Designing a minibinder against homeodomain transcription factor HD2

How can a small protein grip a helical surface where greasy side chains lie among charged and polar ones? That was the problem posed by homeodomain transcription factor HD2, where covering leucine, valine and methionine also meant accommodating nearby histidine, arginine and serine. All structures and binding effects here were computed, and none was tested by experiment.

Target sequence: MNTGTHSHRAEHCARIRTALLNLHRTLVELERREYEKVYGQQSAGDFLQVMAFDDSMKWLEPLSRLIVMLDEALDQEGELELTPTVVVARAKELLKLDRASTDAFATRYLHHFDNSADLAVDHAALLKLIGSVA

Starting binder, 68 residues: MTEEEKIKFLDEIYEALVDMVMEGKISIETAVKLAEIVKDEVEEVGAEDPPFDPPYYIDKAKEELRRR

The predicted pose of the binder on its target:
Amino acid sequence: MNTGTHSHRAEHCARIRTALLNLHRTLVELERREYEKVYGQQSAGDFLQVMAFDDSMKWLEPLSRLIVMLDEALDQEGELELTPTVVVARAKELLKLDRASTDAFATRYLHHFDNSADLAVDHAALLKLIGSVA
Amino acid sequence: MTEEEKIKFLDEIYEALVDMVMEGKISIETAVKLAEIVKDEVEEVGAEDPPFDPPYYIDKAKEELRRR
């Protein structure tokens, strides 16, 4: 049976999901711009393949997988090991600005964070939302 | 739908999926999963049968993905 507290946490995590998708979109836009600068404009089908398989996009997989996991957790698909709150905590950890890391995600994310005002805004908005109490 | 028509129709659907990613509605991983489901569904359309509209296939794929 749903409680008011449970419903508020789910709604809070749903708002975080939206912010994660906004941040993800900004990263995809940045990578698309860099890709097309080198290889030229891509058809929709070709760009879908780039998004799925190209090394320039592959570094995003940890973030996109967390978004899928959050979707599944919010949809209450039952047998999942992770709750929405746990998935959000993992997303916060993934998006920390760790300048000492050699991890592919951390390195590329920091590159974009340092060079894109739009991403910095998305990042700040996300962390503010995560830091608020449901 | 002929094979050539299926290829062109799928490209239209892939464009819609890319647009959804660029609009912040779905992640890359979701778009790839939906594309795979839609491709399988469109490939089953008979040679002499008209397709449904692209939103129909995307919505059906979303429901299929949710069911697991």

1. The first trial put isoleucine in place of the binder's Val18, which lay against target Leu48 and Met51, and leucine in place of Ala35, which grazed Leu48. The predicted interaction suffered badly. No reliable pose emerged; perhaps the added bulk crowded the area around Leu48.

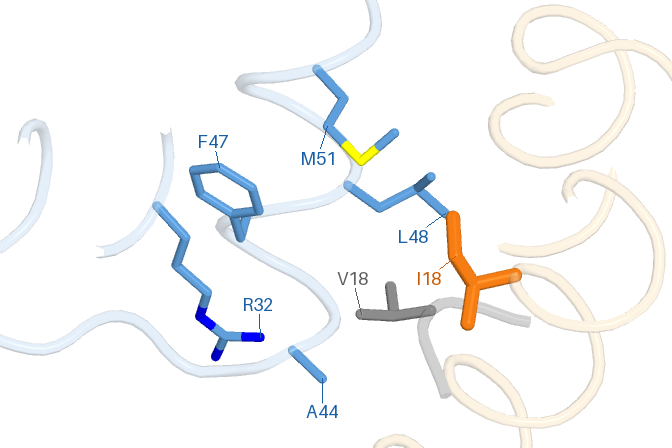
Isoleucine (orange) in place of Val18 (gray), with target residues including Leu48 and Met51 in blue. These views use one predicted model apiece and draw its polar contacts as dashes; some don't hold up in repeat predictions, and the text doesn't count them.

2. Next came valine in place of Ile28 and lysine in place of Arg66. The isoleucine had touched target His24, Val28 and Met51, and the arginine had paired with target Asp75. The estimate was that these replacements greatly weakened binding. Both were conservative, and no trustworthy pose was available to explain the loss.

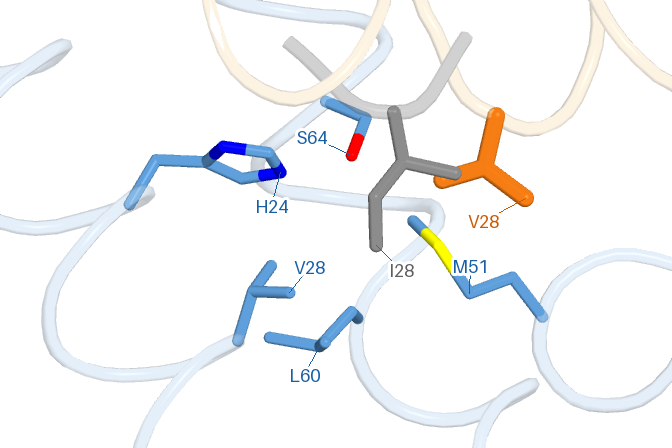
Valine in place of Ile28, with target His24, Val28 and Met51.

3. Valine went in place of Met22, which rested on target Val28 and Glu29, and aspartate in place of Gly24, which skimmed target Leu21 and Arg25. Set against the running best, predicted binding was about the same, so the starting design stayed. In a shifted pose, the aspartate hydrogen-bonded to target His24 and Ser64, and binder Asp19 paired with Arg25. Binder Val21 and Ser27 lost packing, which may have cancelled those gains.

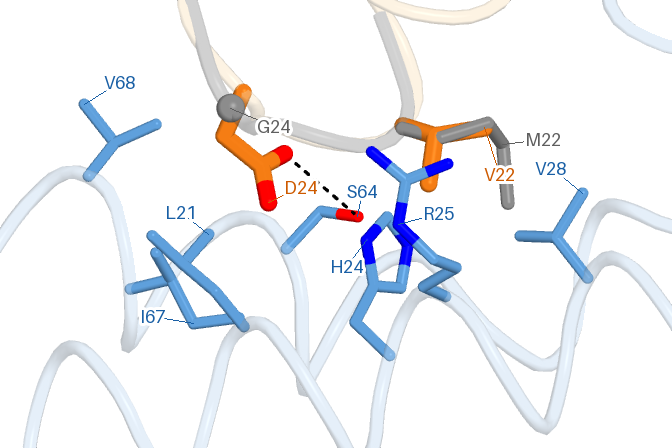
Valine in place of Met22 and aspartate in place of Gly24, with the old binder laid onto the new pose near target His24, Arg25 and Ser64.

4. This trial put valine in place of Tyr14, phenylalanine in place of Gly24 and tyrosine in place of Ser27. Tyr14 had covered target Gly45 and Leu48, while Ser27, in the same loop as the glycine, had met target Ser64 and Ile67. Adding these was expected to make binding much weaker. The pose was uncertain; a lost ring on the first helix or an overfilled loop could have been responsible.

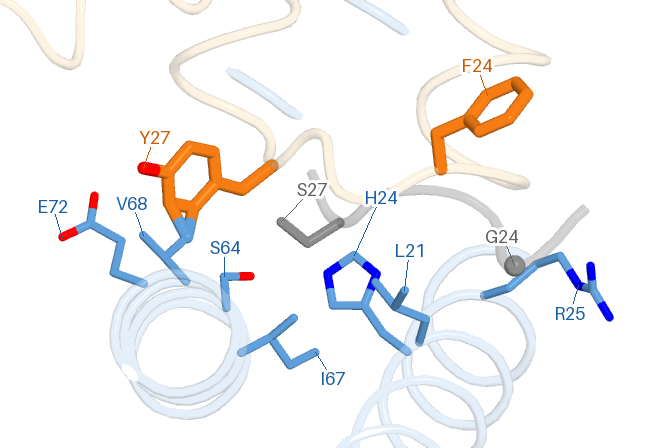
Tyrosine in place of Ser27 and phenylalanine in place of Gly24, with target Leu21, Ser64 and Ile67.

5. Glutamate went in place of Gly24, near target Arg25, and glutamine in place of binder Glu29, which leaned on target Ser64 and Val68. The prediction read as a large loss in affinity. The binder found no dependable placement, leaving the cause open.

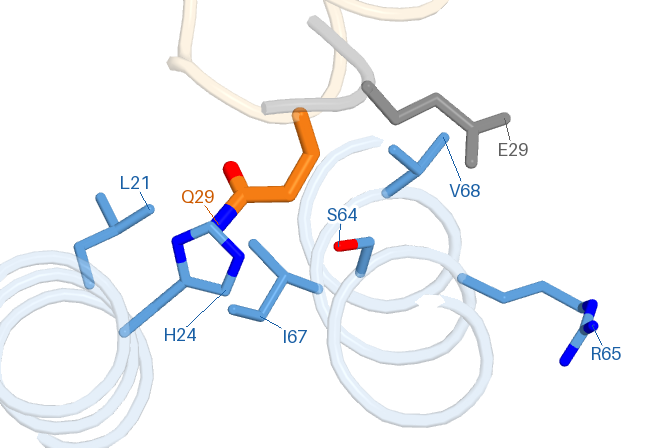
Glutamine in place of Glu29, with target Ser64, Arg65 and Val68.

6. Leucine went in place of Met22, which touched target Val28 and Glu29, and valine in place of Ser27, which touched target Ser64 and Ile67. The modelled interaction benefited, and both replacements entered the running best. The leucine retained Val28, while the valine kept the serine's partners and added target His24. Binder Ile28 lost its backbone hydrogen bond to His24 but reached target Met57. Better nonpolar coverage plausibly helped, though neither replacement was tested alone.

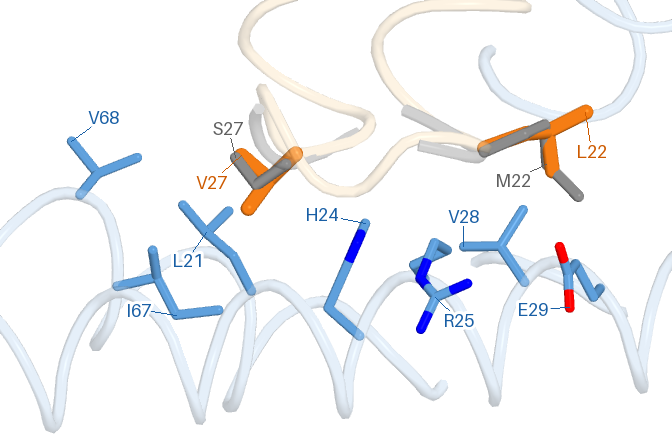
Valine in place of Ser27 and leucine in place of Met22, with target His24, Val28 and Ile67.

7. Then came methionine in place of Val21, alanine in place of Leu22 and serine in place of Gly24. The first two positions had shared target Val28, and the glycine had brushed target Leu21 and Arg25. Against the running best, computed binding was far inferior. The serine hydrogen-bonded to target Asn22 and Arg25, but both other positions let go of Val28, which probably cost more.

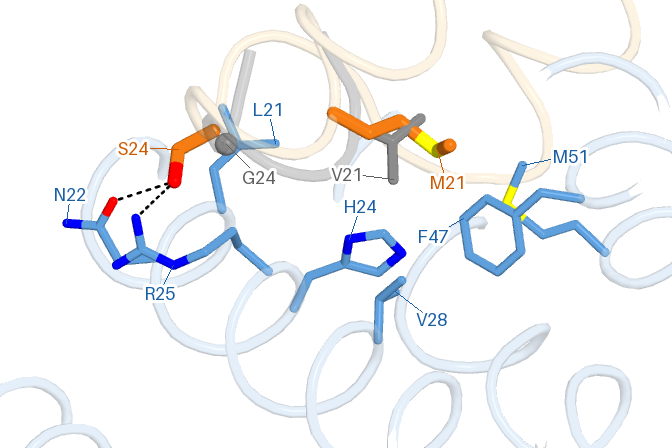
Methionine in place of Val21 and serine in place of Gly24, with target Asn22, Arg25, Val28 and Met51.

8. Isoleucine went in place of Val18, by then against target Phe47 and Leu48, and phenylalanine in place of Ile28, among target His24, Val28, Met51 and Met57. The pair was expected to make binding weaker. Both found new partners, but binder positions 22 and 28 lost target Val28, and binder Val21 lost Met51. Larger side chains may have lifted their neighbours away.

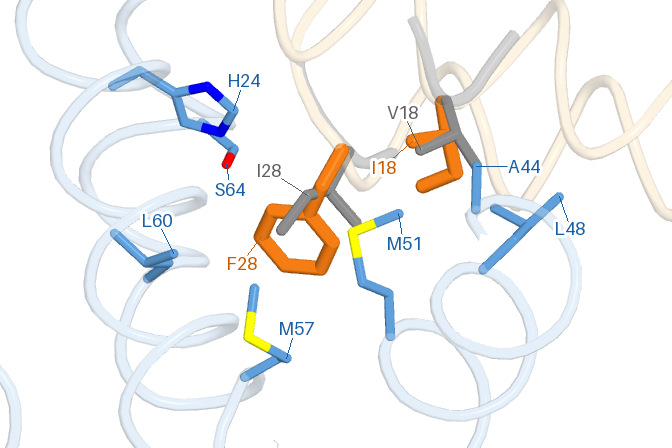
Phenylalanine in place of Ile28 and isoleucine in place of Val18, with target His24, Leu48, Met51 and Leu60.

9. This trial put alanine in place of Val27, which spanned target His24, Ser64 and Ile67, and serine in place of Ala31, which grazed target Leu48. The model pointed to a large drop in affinity. Alanine held only Ile67, and binder Ile28 lost target Met57, suggesting that a lone methyl group covered too little.

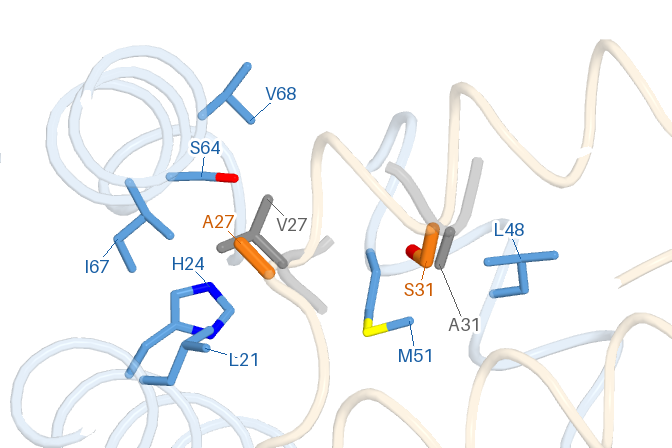
Alanine in place of Val27 and serine in place of Ala31, with target His24, Leu48 and Ile67.

10. Tryptophan went in place of Val21, tyrosine in place of Glu23 and phenylalanine in place of Gly24. The valine had nestled against target Val28 and Met51; the others had scarcely reached target Arg25. The predicted interaction suffered severely. No convincing pose remained, perhaps because three rings could not fit so close to the target helix.

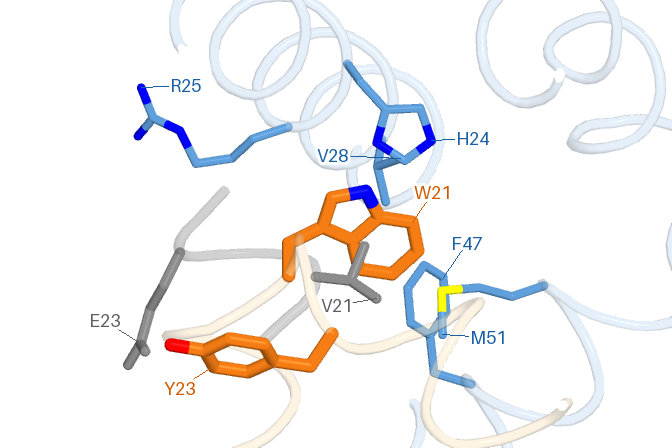
Tryptophan in place of Val21 and tyrosine in place of Glu23, laid onto the earlier pose near target Arg25, Val28 and Met51.

11. Leucine went in place of Val21, on target Val28 and Met51, and isoleucine in place of Pro50, a loop residue without a steady partner. The estimate was that this greatly weakened binding. Leucine kept both contacts, although binder Leu22 slipped off Val28. That hardly explained so large a loss; removing proline may also have loosened the loop.

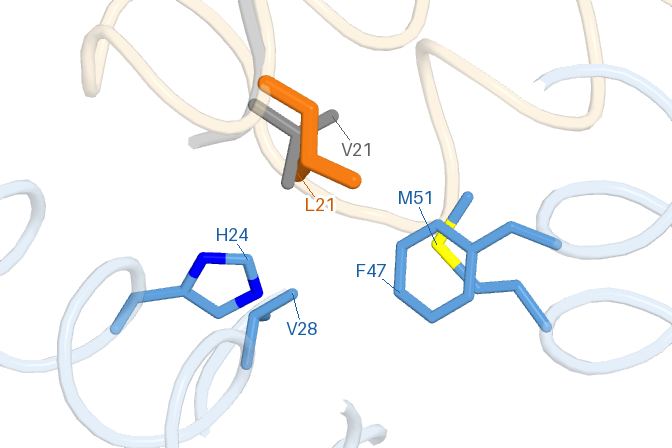
Leucine in place of Val21, with target Val28 and Met51.

12. Next came phenylalanine in place of Tyr14, over target Gly45 and Leu48, and glutamine in place of Glu23, at the fringe of target Arg25. Compared with the running best, modelled binding was inferior. The ring kept Leu48 but lost Gly45, and binder Leu22 lost target Val28. Either the missing hydroxyl or the missing charge might have mattered.

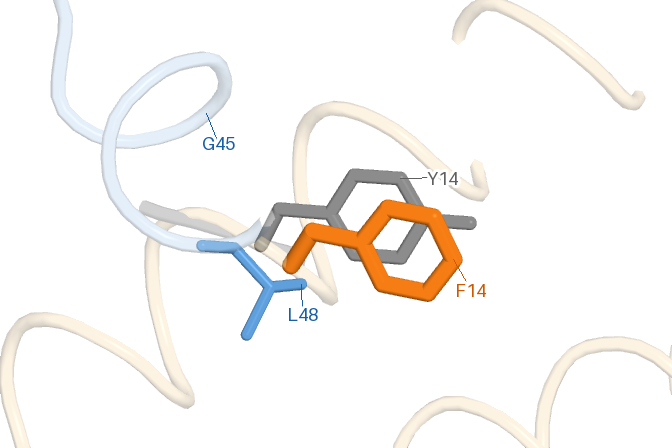
Phenylalanine in place of Tyr14, with target Gly45 and Leu48.

13. Phenylalanine in place of Tyr14 was then paired with glycine in place of Ala16, which had no lasting target contact. Adding them was predicted to make binding weaker. The ring again lost target Gly45, and the flexible glycine may have destabilized the first helix.

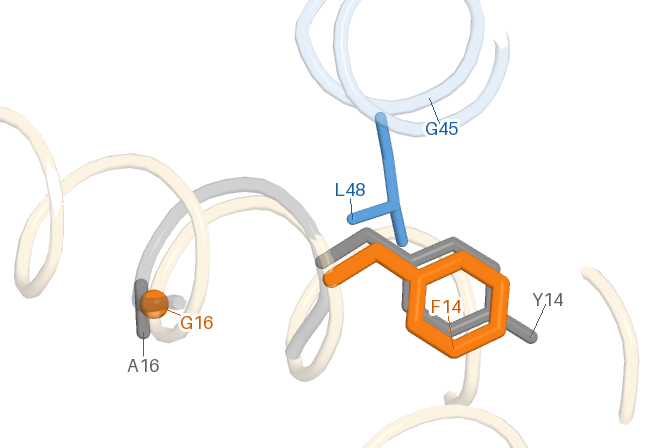
Phenylalanine in place of Tyr14 and glycine in place of Ala16, with target Gly45 and Leu48.

14. Phenylalanine in place of Tyr14 also came with leucine in place of Ile26, which lightly touched target Leu21 and His24. The computed reading was a steep loss in affinity. Binder Ile28 regained its backbone hydrogen bond, but the ring lost target Gly45 and binder Leu22 lost target Val28. The recurring pattern implicated the tyrosine hydroxyl without isolating it.

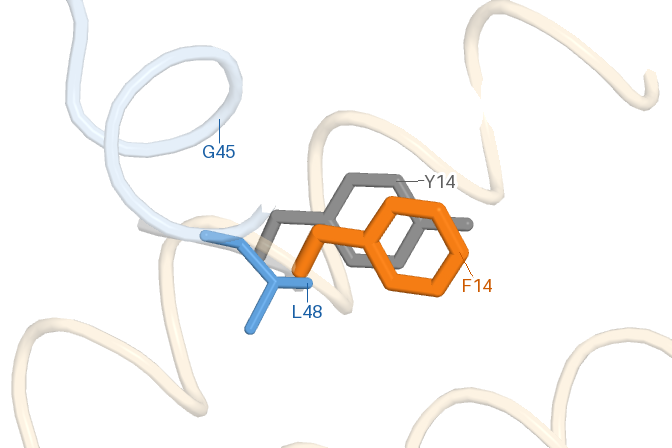
Phenylalanine in place of Tyr14, beside target Gly45 and Leu48.

15. This trial put glutamate in place of Asp11, glutamine in place of Glu15 and isoleucine in place of Leu17. Of these, only Glu15 had a steady contact in the running best, with target Ala44. The predicted interaction benefited, and all three were carried forward. Glu11 hydrogen-bonded to the backbone of target Ala44 and Gly45. Binder Tyr14, Val32 and Ala35 gained target Ala44, Met51 and Leu48, respectively, although Leu22 lost target Val28. The longer glutamate plausibly reached backbone amides at the start of a target helix, a natural home for negative charge, but its companions may have contributed.

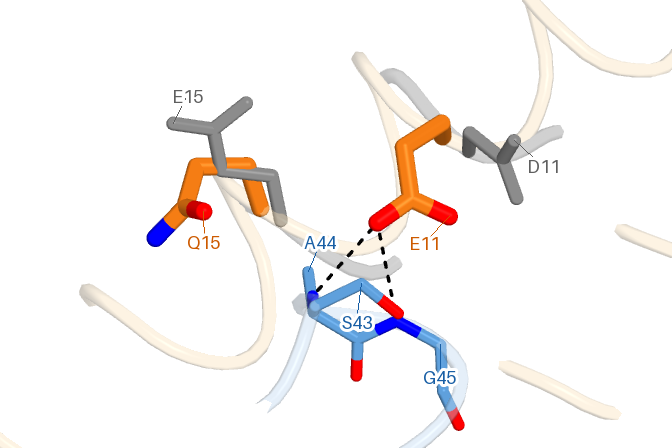
Glutamate in place of Asp11 and glutamine in place of Glu15, with target Ser43, Ala44 and Gly45.

16. Valine went in place of Gly24 and phenylalanine in place of Lys25, both loop residues that brushed target Leu21. The estimate was that they sharply weakened binding. No pose was reliable; branched valine may have resisted a turn that glycine made easily.

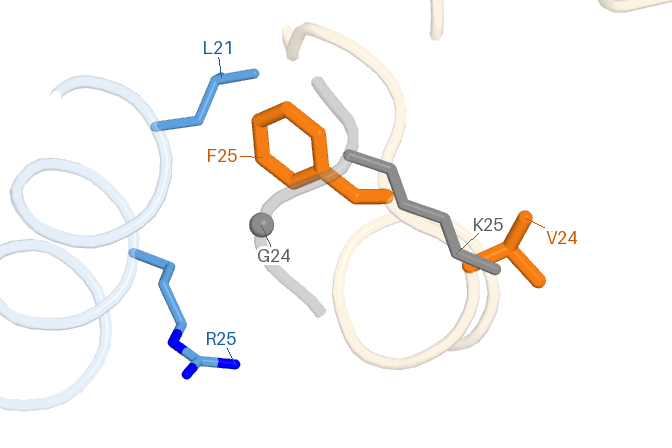
Phenylalanine in place of Lys25 and valine in place of Gly24, laid onto the earlier pose near target Leu21 and Arg25.

17. Glutamine went in place of Gly24, near target Leu21 and Arg25, and phenylalanine in place of Ala31, just within reach of target Leu48. Set against the running best, predicted binding was far inferior. The model settled on no clear arrangement, possibly because the loop was strained or the ring lacked room.

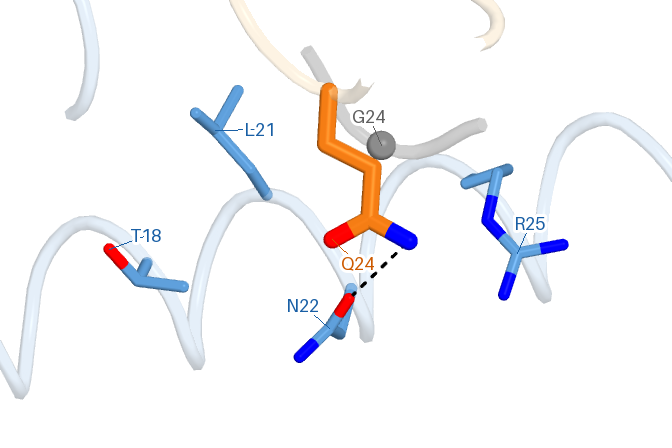
Glutamine in place of Gly24, with target Leu21, Asn22 and Arg25.

18. Then came serine in place of Ile28, which sat among target His24, Val28, Met51 and Met57, and isoleucine in place of Thr30, which had no regular partner. These were expected to make binding much weaker. Serine hydrogen-bonded to His24 but gave up Val28 and Met57, and binder Glu11 lost its hydrogen bonds. New salt bridges, and the isoleucine's contact with target Val68, apparently could not compensate.

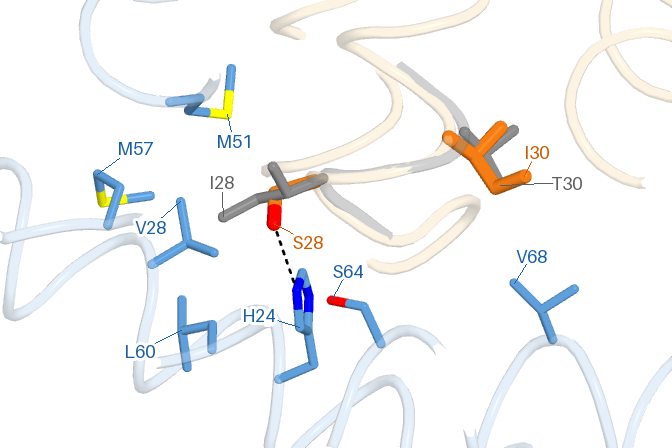
Serine in place of Ile28 and isoleucine in place of Thr30, with target His24, Val28, Met57 and Val68.

19. Glutamine went in place of Glu11, which held the backbone of target Ala44 and Gly45, and phenylalanine in place of Val18, against target Ala44, Phe47 and Leu48. The prediction read as a loss in affinity. The ring added target Val28 and Arg32, but glutamine made no steady contact, and binder Tyr14 and Ile28 lost packing. Lost charge, added bulk or both could have been responsible.

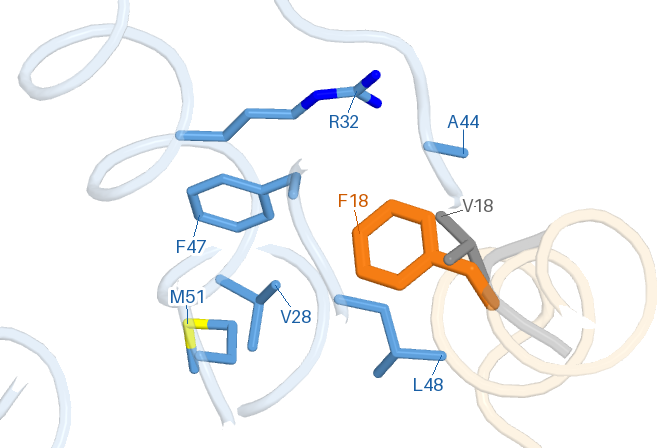
Phenylalanine in place of Val18, with target Val28, Arg32, Phe47 and Leu48.

The best design overall came from trial 15 and was predicted to bind far better than the start. It carried Leu22 and Val27 from trial 6, together with Glu11, Gln15 and Ile17.

Final binder: MTEEEKIKFLEEIYQAIVDMVLEGKIVIETAVKLAEIVKDEVEEVGAEDPPFDPPYYIDKAKEELRRR

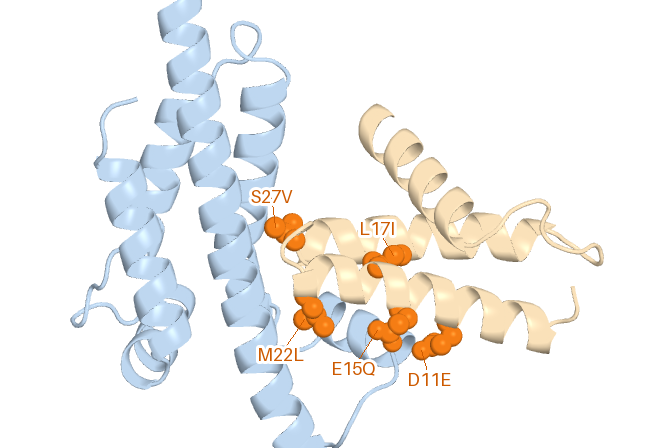
The whole final complex, with the target pale blue, the binder pale orange and the side chains that differ from the start as orange spheres.

So what did this target want? The predictions favored compact, branched hydrophobic side chains at the centre: binder Val18 on target Ala44, Phe47 and Leu48; Val21 on target Val28; Val27 on target His24, Ser64 and Ile67; Ile28 among target His24, Val28, Met51 and Met57; and Val32 on target Met51 and Ala52. Around target Ala44 and Gly45, they favored a tyrosine at binder position 14 and, at position 11, an acid long enough to reach the backbone.

Because replacements always came in groups, each preference remained an inference. Still, the predictions argued against enlarging binder positions 18 and 21, shrinking 27, or making 28 smaller, polar or aromatic. Glycine was the safest choice at 24, where only the variant with aspartate held level. Above all, they did not favor new polar contacts bought at the expense of the central hydrophobic packing.